The target was a rubrerythrin diiron-binding domain-containing protein from Actinomycetota, possibly a single domain of it.

Target sequence: MTKTPTFIPLLNSVSRAETAAGAAFTAWAQTTTDKRLAKTLRLVAMRESEHGIAFAKRMLELNSEVYDDGLDFTAELTKVVASKRSDLSKMKALGFNKSNPTPDIFDAFFRDKSIDPTTGALLGRYICEERDTGRLLRTEHDRLHAAEKKRKARGNR

Starting 70-residue minibinder: SRREEAEKAAEIVMDLLKRNYGIDSSDKREELIEIFLGPDSDRSLFKFLIKNGFDYFFYVQVAALLKFLR

Modelled complex:
């Protein structure tokens, strides 16, 4: 009898969420008229899509396959992105107007667990890329917010 | 019980906020319990975290860990 690693449900949930997020960020990159934001969103979409594939591949290597666990962590992302809001409004709705850096809550959880080196390397890269993605999107928010403030100041006079 | 599960979920969120940001969220305990007792708790949790200064990526991590930790 082969024992399934206890972290398989986590890998599955991340794989499914990242695949859906990749689609959402791809759509946003195609919708925005801001060329700099579009470039950033294409990178973000590529990262999210690649994470979905990488986690699914790791599950196969561990004798598991992605399955429908009934969860959709990306429903609000998809809803916000598909709306007719401005880019700035979308970023505010997703919290990128906040100063709190995206934390790594998985790092503390897995430091004391027996996770094989291959899964650990994948998680480490995922964590770093998620943190950097949060930073990139907050940077784009701040740029767009500053541009809007300048436009409003001229228009109000 | 359903209340006991909601309390456990609320305490997990509070612990994550304290461990990752040093934030004491005791004053939000009842709001979190109501979120986990109510309908559409995933959406309500997302909105709660956005309102309290966090982003989508933090929400996804919290939601995934709640499923994993029960």
């Amino acid at each position: 009898m082969t024992k399934t690693p206890t972290f398989i449900p986590l890998l599955n949930s991340v794989s499914r969420a990242e695949t859906a997020a990749g689609a959402a960020f791809t759509a946003w990159a195609q919708t925005t008229t801001d060329k700099r934001l579009a470039k950033t969103l294409r990178l973000v979409a590529m990262r999210e899509s690649e994470h979905g594939i990488a986690f699914a591949k790791r599950m196969l290597e561990l004798n598991s396959e992605v399955y429908d666990d009934g969860l959709d962590f990306t429903a609000e992302l998809t809803k916000v992105v598909a709306s007719k809001r401005s880019d700035l409004s979308k970023m505010k709705a997703l919290g990128f107007n906040k100063s709190n850096p995206t934390p790594d809550i998985f790092d503390a959880f897995f430091r004391d667990k027996s996770i094989d080196p291959t899964t650990g390397a994948l998680l480490g890269r995922y964590i770093c890329e998620e943190r950097d993605t949060g930073r990139l999107l907050r940077t784009e928010h701040d740029r767009l917010h500053a541009a809007e403030k300048k436009r409003k100041a001229r228009g109000n006079r | 019980s359903r209340r006991e599960e909601a309390e456990k979920a609320a305490e997990i969120v509070m612990d994550l906020l304290k461990r990752n940001y040093g934030i004491d969220s005791s004053d939000k305990r009842e709001e979190l319990i109501e979120i986990f007792l109510g309908p559409d708790s995933d959406r309500s949790l997302f909105k709660f975290l956005i309102k309290n200064g966090f982003d989508y990526f933090f929400y996804v991590q919290v939601a995934a860990l709640l499923k994993f930790l029960r």

All structures and binding effects described here were computed rather than measured.

The first variant made two replacements in binder helix 4, Y56V and F58Q. Y56 had packed against target L77 and L94, and F58 against target P103 and I105. The variant was predicted to bind better than the starting design and became the running best. V56 kept a backbone hydrogen bond to target L94 and reached F96, whereas Q58 only grazed N100. Valine may have fitted this hydrophobic patch more easily than tyrosine, although the two effects were not separated.

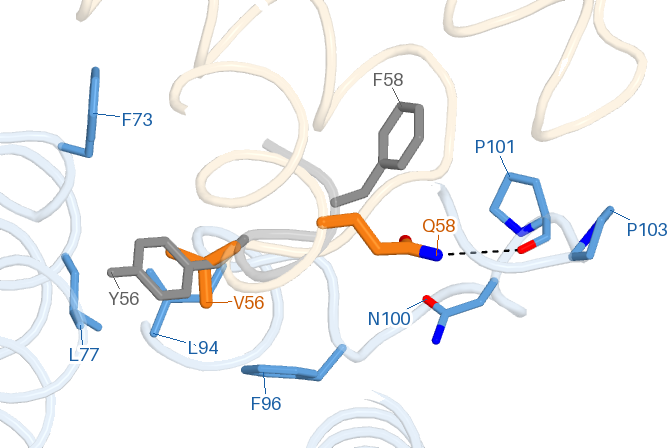
Y56V and F58Q near target L77, L94, F96 and P103, with old side chains gray, new ones orange and target residues blue. Only one of the repeated predictions is pictured each time, with dashes for its possible hydrogen bonds; the discussion ignores those that don't recur across predictions.

F54V and F68I replaced a loop residue that brushed target G95 and a helix 4 residue that rested on target F7 and L10. Carrying both, the binder was about unchanged in predicted binding, and the running best was kept. V54 remained peripheral and I68 met target P9 and L10, suggesting that neither site required an aromatic ring.

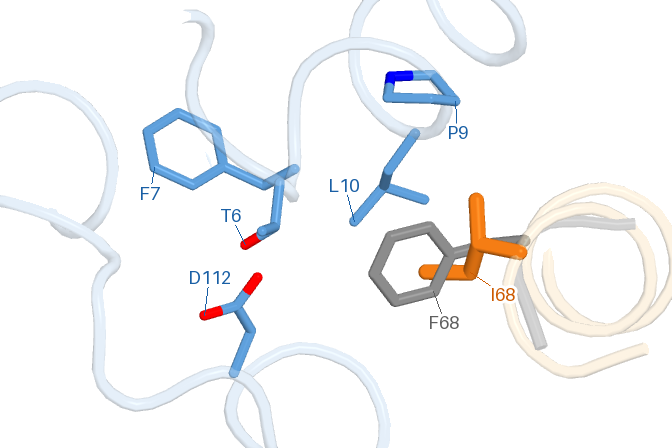
F68I beside target F7, P9 and L10.

I23V altered a loop residue with no stable target contact, and K51E a helix 3 residue whose backbone hydrogen-bonded to target K98. Computed affinity showed no real departure from the running best. E51 only skimmed K98, so the opposite charges apparently formed no useful pair.

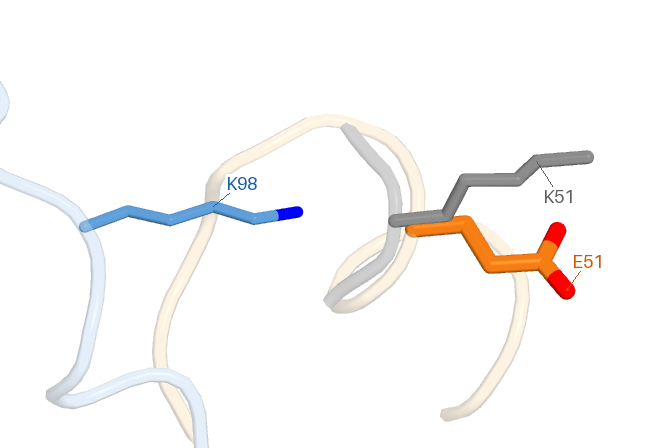
K51E beside target K98.

The next variant combined L16E, F57H and K67M. L16, in helix 1, had grazed target A108. In helix 4, F57 had sat among target F25, E48, F96, E130, T133 and L137, and K67 had lain against target L71. The set was classified as strongly affinity-reducing in the predictions. No reliable bound arrangement emerged. Placing polar histidine in the largely hydrophobic F57 pocket was a plausible cause, but the other replacements could have contributed.

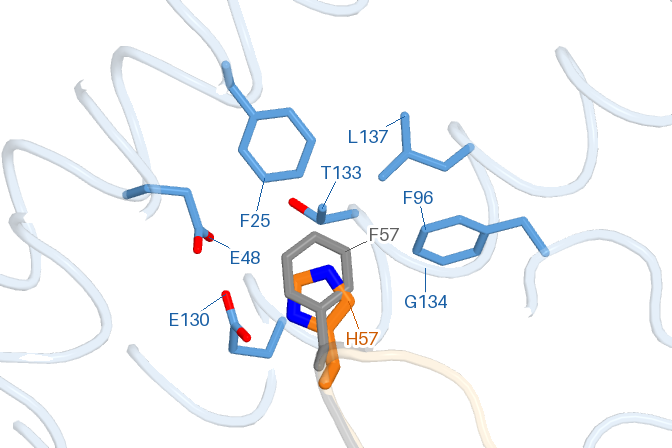
F57H among target F25, F96, T133 and L137.

N20R and A64S followed. N20, in helix 1, had packed on target I105 and hydrogen-bonded to the backbone of D107, while A64, in helix 4, lay lightly against target L10, S13 and F73. For predicted binding, the pair was highly detrimental. R20 kept the I105 contact without the hydrogen bond, and binder L65 lost target L10. Arginine may have been too bulky, or serine too polar for its mostly nonpolar surroundings.

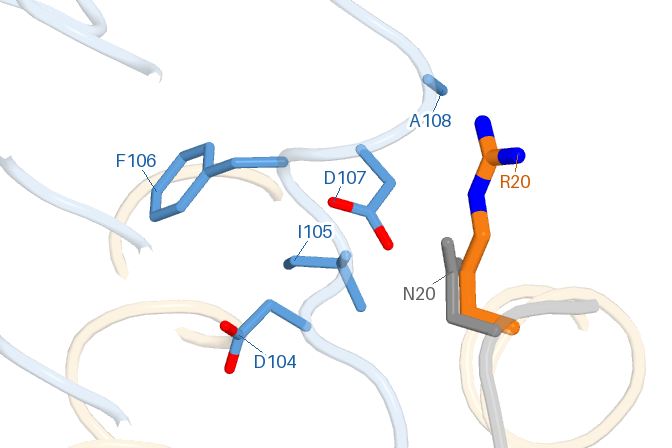
N20R near target I105 and D107.

R19M replaced a helix 1 residue that formed a salt bridge with target D107 and lay against R111, and V60A a helix 4 residue packed on target F73. The binder bearing both was predicted to bind far worse than the running best. M19 barely reached target A108, and A60 barely reached F73. The loss of a charge pair, of hydrophobic bulk, or of both probably accounted for the decline.

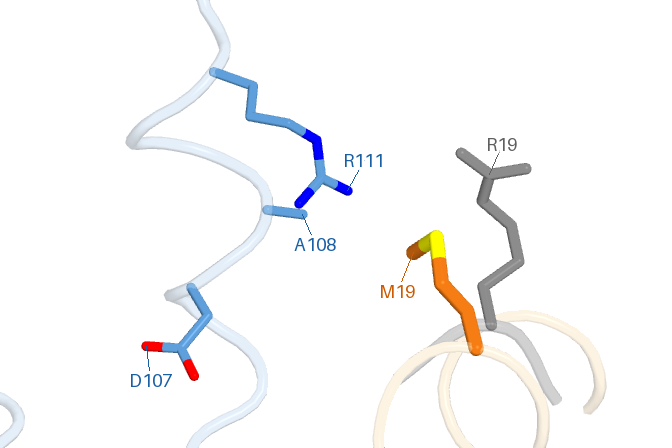
R19M near target D107, A108 and R111.

Y21I, F46L and F54H were tested together. Y21, in helix 1, had covered target T102, P103 and I105; F46, in helix 3, had leaned on target E76; and F54 had brushed target G95. Carrying these, the binder was severely impaired in modelled binding. I21 made no lasting contact, L46 shifted to target L71 and F73, and H54 grazed L94. Isoleucine may have been too short to reach the target loop as the ring had.

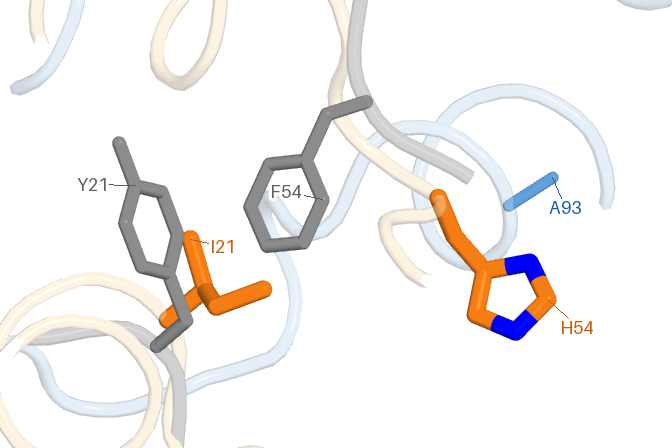
Y21I and F54H with target A93, the old binder superimposed on the new pose.

N20Q and F68W enlarged the residue that contacted target I105 and D107 and the one resting on target F7 and L10. Predicted affinity stayed level with the running best. W68 hydrogen-bonded to target T6 and spread onto A108, F109 and D112, but contacts elsewhere were lost, including that of binder A63 with target F73. Q20 lacked the D107 hydrogen bond, which suggested that its loss alone had not caused the decline with N20R and A64S.

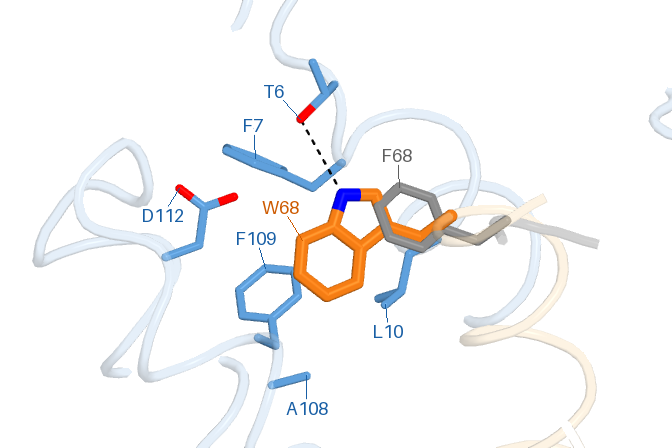
F68W among target T6, F7, L10, F109 and D112.

I50V, K51G and L65S shortened three side chains. I50, in helix 3, had packed on target L94 and G95, next to the backbone bond between binder K51 and target K98. L65, in helix 4, had nestled among target L10, I105, A108 and F109. The calculations classed the variant as affinity-reducing. V50 and S65 kept only glancing contacts and G51 held none, consistent with two hydrophobic patches being left underfilled.

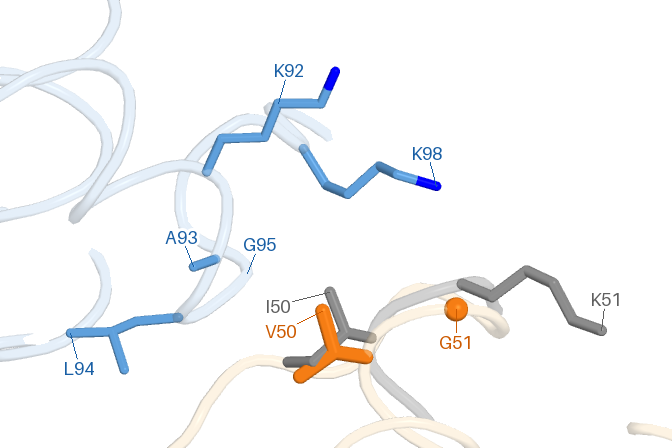
I50V and K51G near target L94, G95 and K98.

F57H was then paired with Y59R, replacing the ring in the pocket lined by target F25, F96 and L137 and a neighbor that just touched target F73. The pair was predicted to be highly detrimental to binding. No dependable pose was obtained. This recurrence with a different accompanying replacement strengthened the inference that histidine suited position 57 poorly.

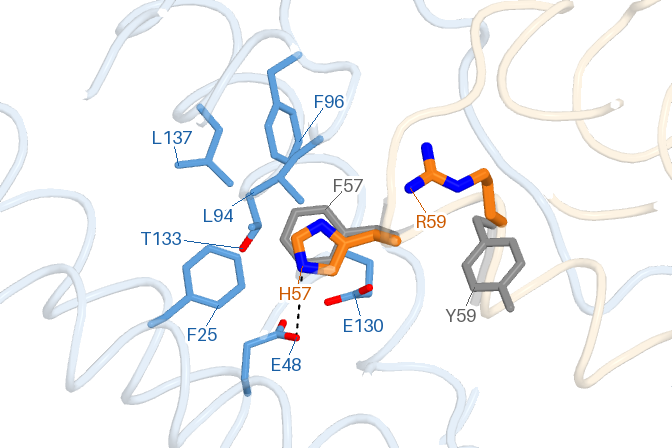
F57H and Y59R near target F25, L94, F96 and L137.

V56L, Q58F and V60I all lay in helix 4. V56 had packed on target L94 and F96, Q58 had grazed N100, and V60 had rested on F73. The binder bearing them was predicted to bind better than the running best and took its place. L56 reached target F25 and F73 while keeping the L94 backbone bond, the restored F58 again covered P103 and I105, and I60 met A17. Fuller hydrophobic packing was the likely reason, with no single replacement isolated.

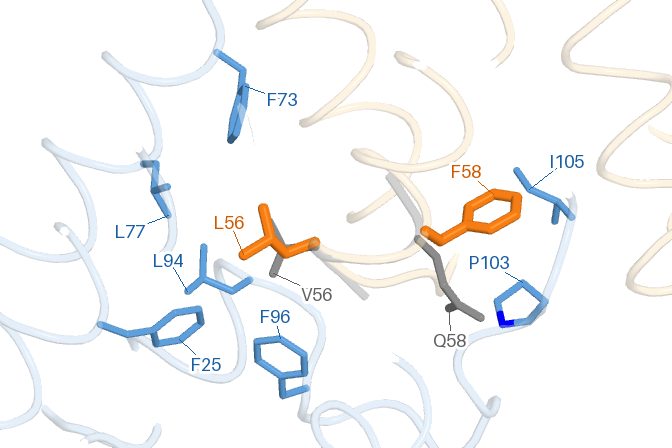
V56L and Q58F near target F25, F73, L94, P103 and I105.

R19F and F58W introduced larger rings. R19 had no persistent target contact in the new running best, and F58 lay on target P103 and I105. With both, the binder was greatly impaired in computed binding. F19 merely brushed target D107. W58 retained its partners, but hydrogen bonds from binder D55 to target T102 and from binder Q61 to the target I105 backbone disappeared. The indole may have displaced this target loop, although R19F could also have been responsible.

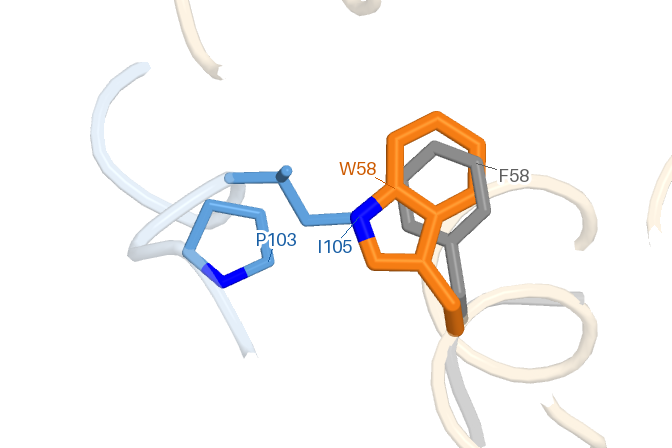
F58W against target P103 and I105.

Q61M and F68M placed two methionines in helix 4. Q61 had hydrogen-bonded to the backbone of target P103 and I105, and F68 had packed on target T6, F7, L10 and F109. Predicted affinity improved over the running best, and both replacements were carried forward. M61 gave up the hydrogen bonds but extended among target I105, F109, Y126, I127 and E130, while M68 lay on F7, L10 and D112. Burial of a flexible nonpolar chain at 61 seemed the likelier source of the gain, since variants altering 68 had previously been neutral.

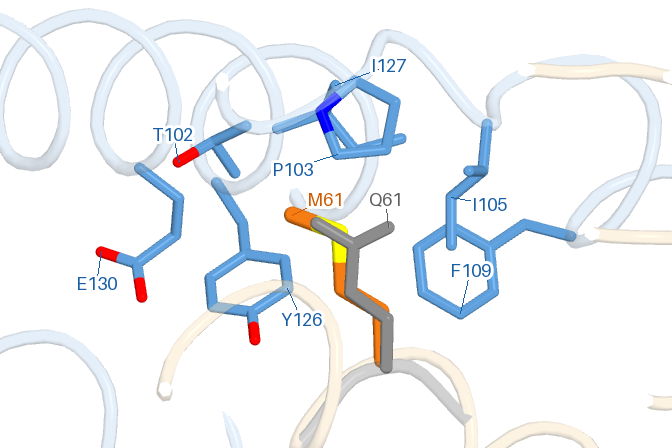
Q61M among target I105, F109, Y126, I127 and E130.

Y21F removed the hydroxyl from a residue that packed on target N100 and P103 and hydrogen-bonded to the P101 backbone. It was combined with R43K, at a helix 3 site resting on target E76. The pair was classified as affinity-neutral by prediction and was not retained. F21 kept only P103, and K43 formed a salt bridge with E76. The ring apparently mattered more than the hydroxyl, unless the new bridge offset a loss.

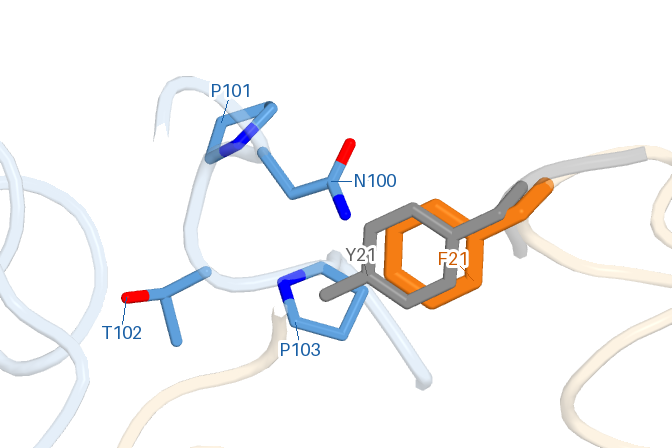
Y21F beside target N100, P101 and P103.

N20R was next combined with F58M. Both original residues had packed on target P103, and N20 also on I105. For binding, the combination was predicted to be detrimental. R20 kept only I105, M58 made no stable contact, and binder Y21 lost its hold on target N100 and P101. Arginine at 20 had now accompanied two declines and may have fitted this loop poorly, though it was never tested alone.

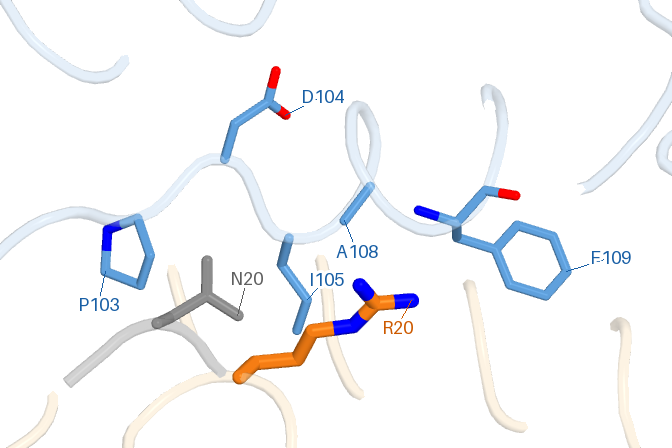
N20R near target P103 and I105.

L56Y, F57L and M61R changed the center of the interface. L56 had contacted target F25, F73 and F96, F57 had filled its pocket, and M61 had lain among target I105, F109, Y126 and I127. The binder bearing all three was predicted to bind much worse than the running best. Y56 returned to target L77 and L94, and L57 retained only F96 and T133. R61 formed a salt bridge with target E130 but lost F109 and I127. The charge pair probably could not repay the lost hydrophobic packing.

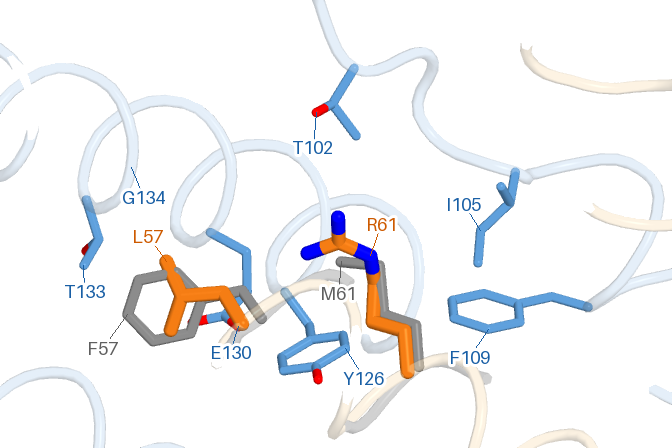
M61R and F57L near target F109, Y126, E130 and T133.

R43K and F54L replaced residues lying on target E76 and N100, respectively. Carrying them, the binder was essentially unchanged in expected binding. K43 still packed on E76, here without a salt bridge, and L54 only skimmed target G95 and N100. Both positions appeared to tolerate conservative changes.

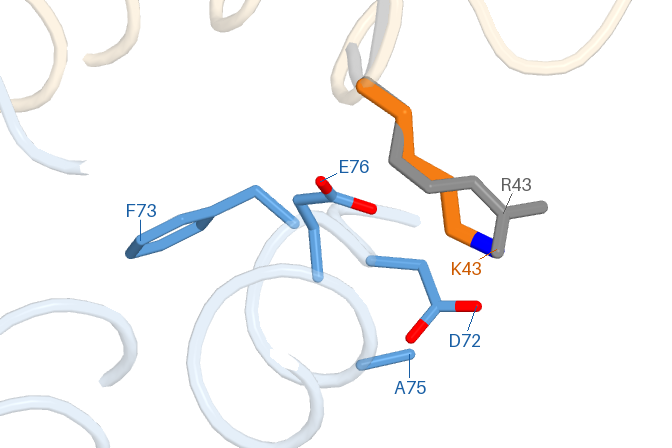
R43K near target D72, F73 and E76.

D42S accompanied R43K in another variant. D42, in helix 3, had packed on target L71 and hydrogen-bonded to the D72 backbone, while R43 lay on E76. Modelled affinity did not depart appreciably from the running best. K43 stayed on E76 and S42 kept only light contacts, so the aspartate's interactions probably contributed little.

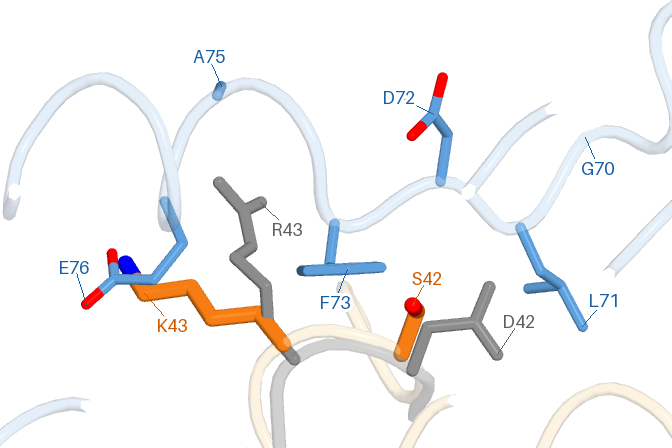
D42S and R43K near target L71, D72 and E76.

I50E introduced a charge at the residue packed on target L94 and G95, and A64L enlarged the one facing target L10. The predictions classed this variant as strongly affinity-reducing. It yielded no trustworthy complex. Glutamate against a nonpolar patch, or leucine crowding the target helix, could each have disrupted docking.

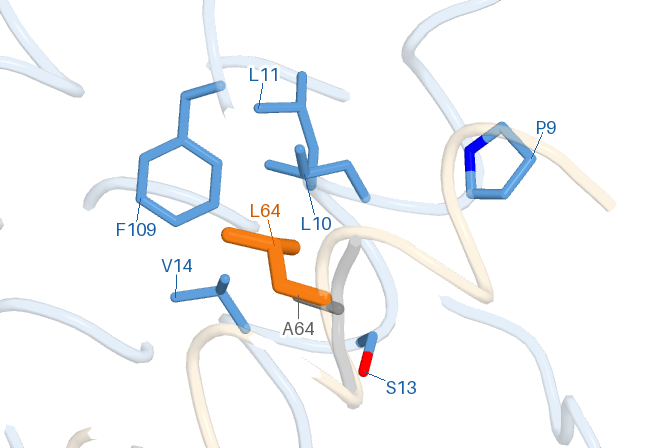
A64L near target L10, S13 and V14, the variant superimposed on the earlier design's pose.

The best design overall differed from the start by Y56L, V60I, Q61M and F68M. It had a confidently modelled interface and was predicted to bind far better than the starting binder.

Final sequence: SRREEAEKAAEIVMDLLKRNYGIDSSDKREELIEIFLGPDSDRSLFKFLIKNGFDLFFYIMVAALLKMLR

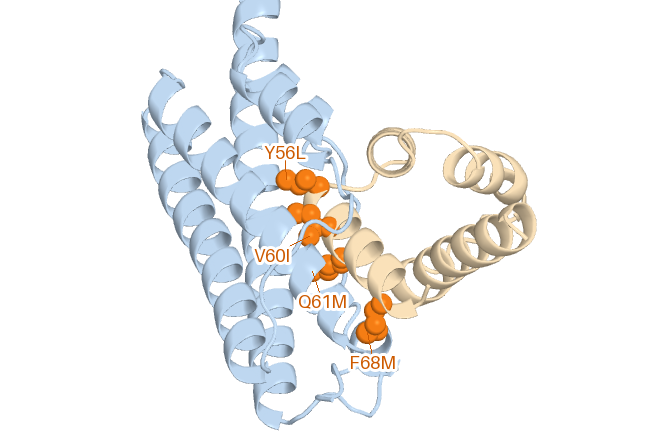
The final complex, with the target pale blue, the binder pale orange and side chains differing from the start as orange spheres.

The predictions favored an interface carried by the hydrophobic face of binder helix 4. They preferred phenylalanine at 57, in the pocket lined by target F25, F96, T133 and L137, and methionine at 61, toward target F109, Y126 and I127. Leucine at 56 and 65, phenylalanine at 58, isoleucine at 60 and a small alanine at 64 completed that face. Around it, the favored designs kept I50 on target L94, an aromatic ring at 21, an amide at 20 and arginine at 19. D55, which bonded to target T102 and R138, was never varied. Positions 42, 43 and 68 accepted the replacements tried, and 54 accepted valine or leucine.

Because replacements were always tested in groups, the features to avoid remained inferences. The predictions disfavored histidine or leucine at 57, arginine at 20 or 61, tryptophan at 58, serine or leucine at 64, a charge at 50, and smaller side chains at 50, 60 or 65. Overall, they favored nonpolar side chains sized to each target patch over added charges or hydrogen bonds.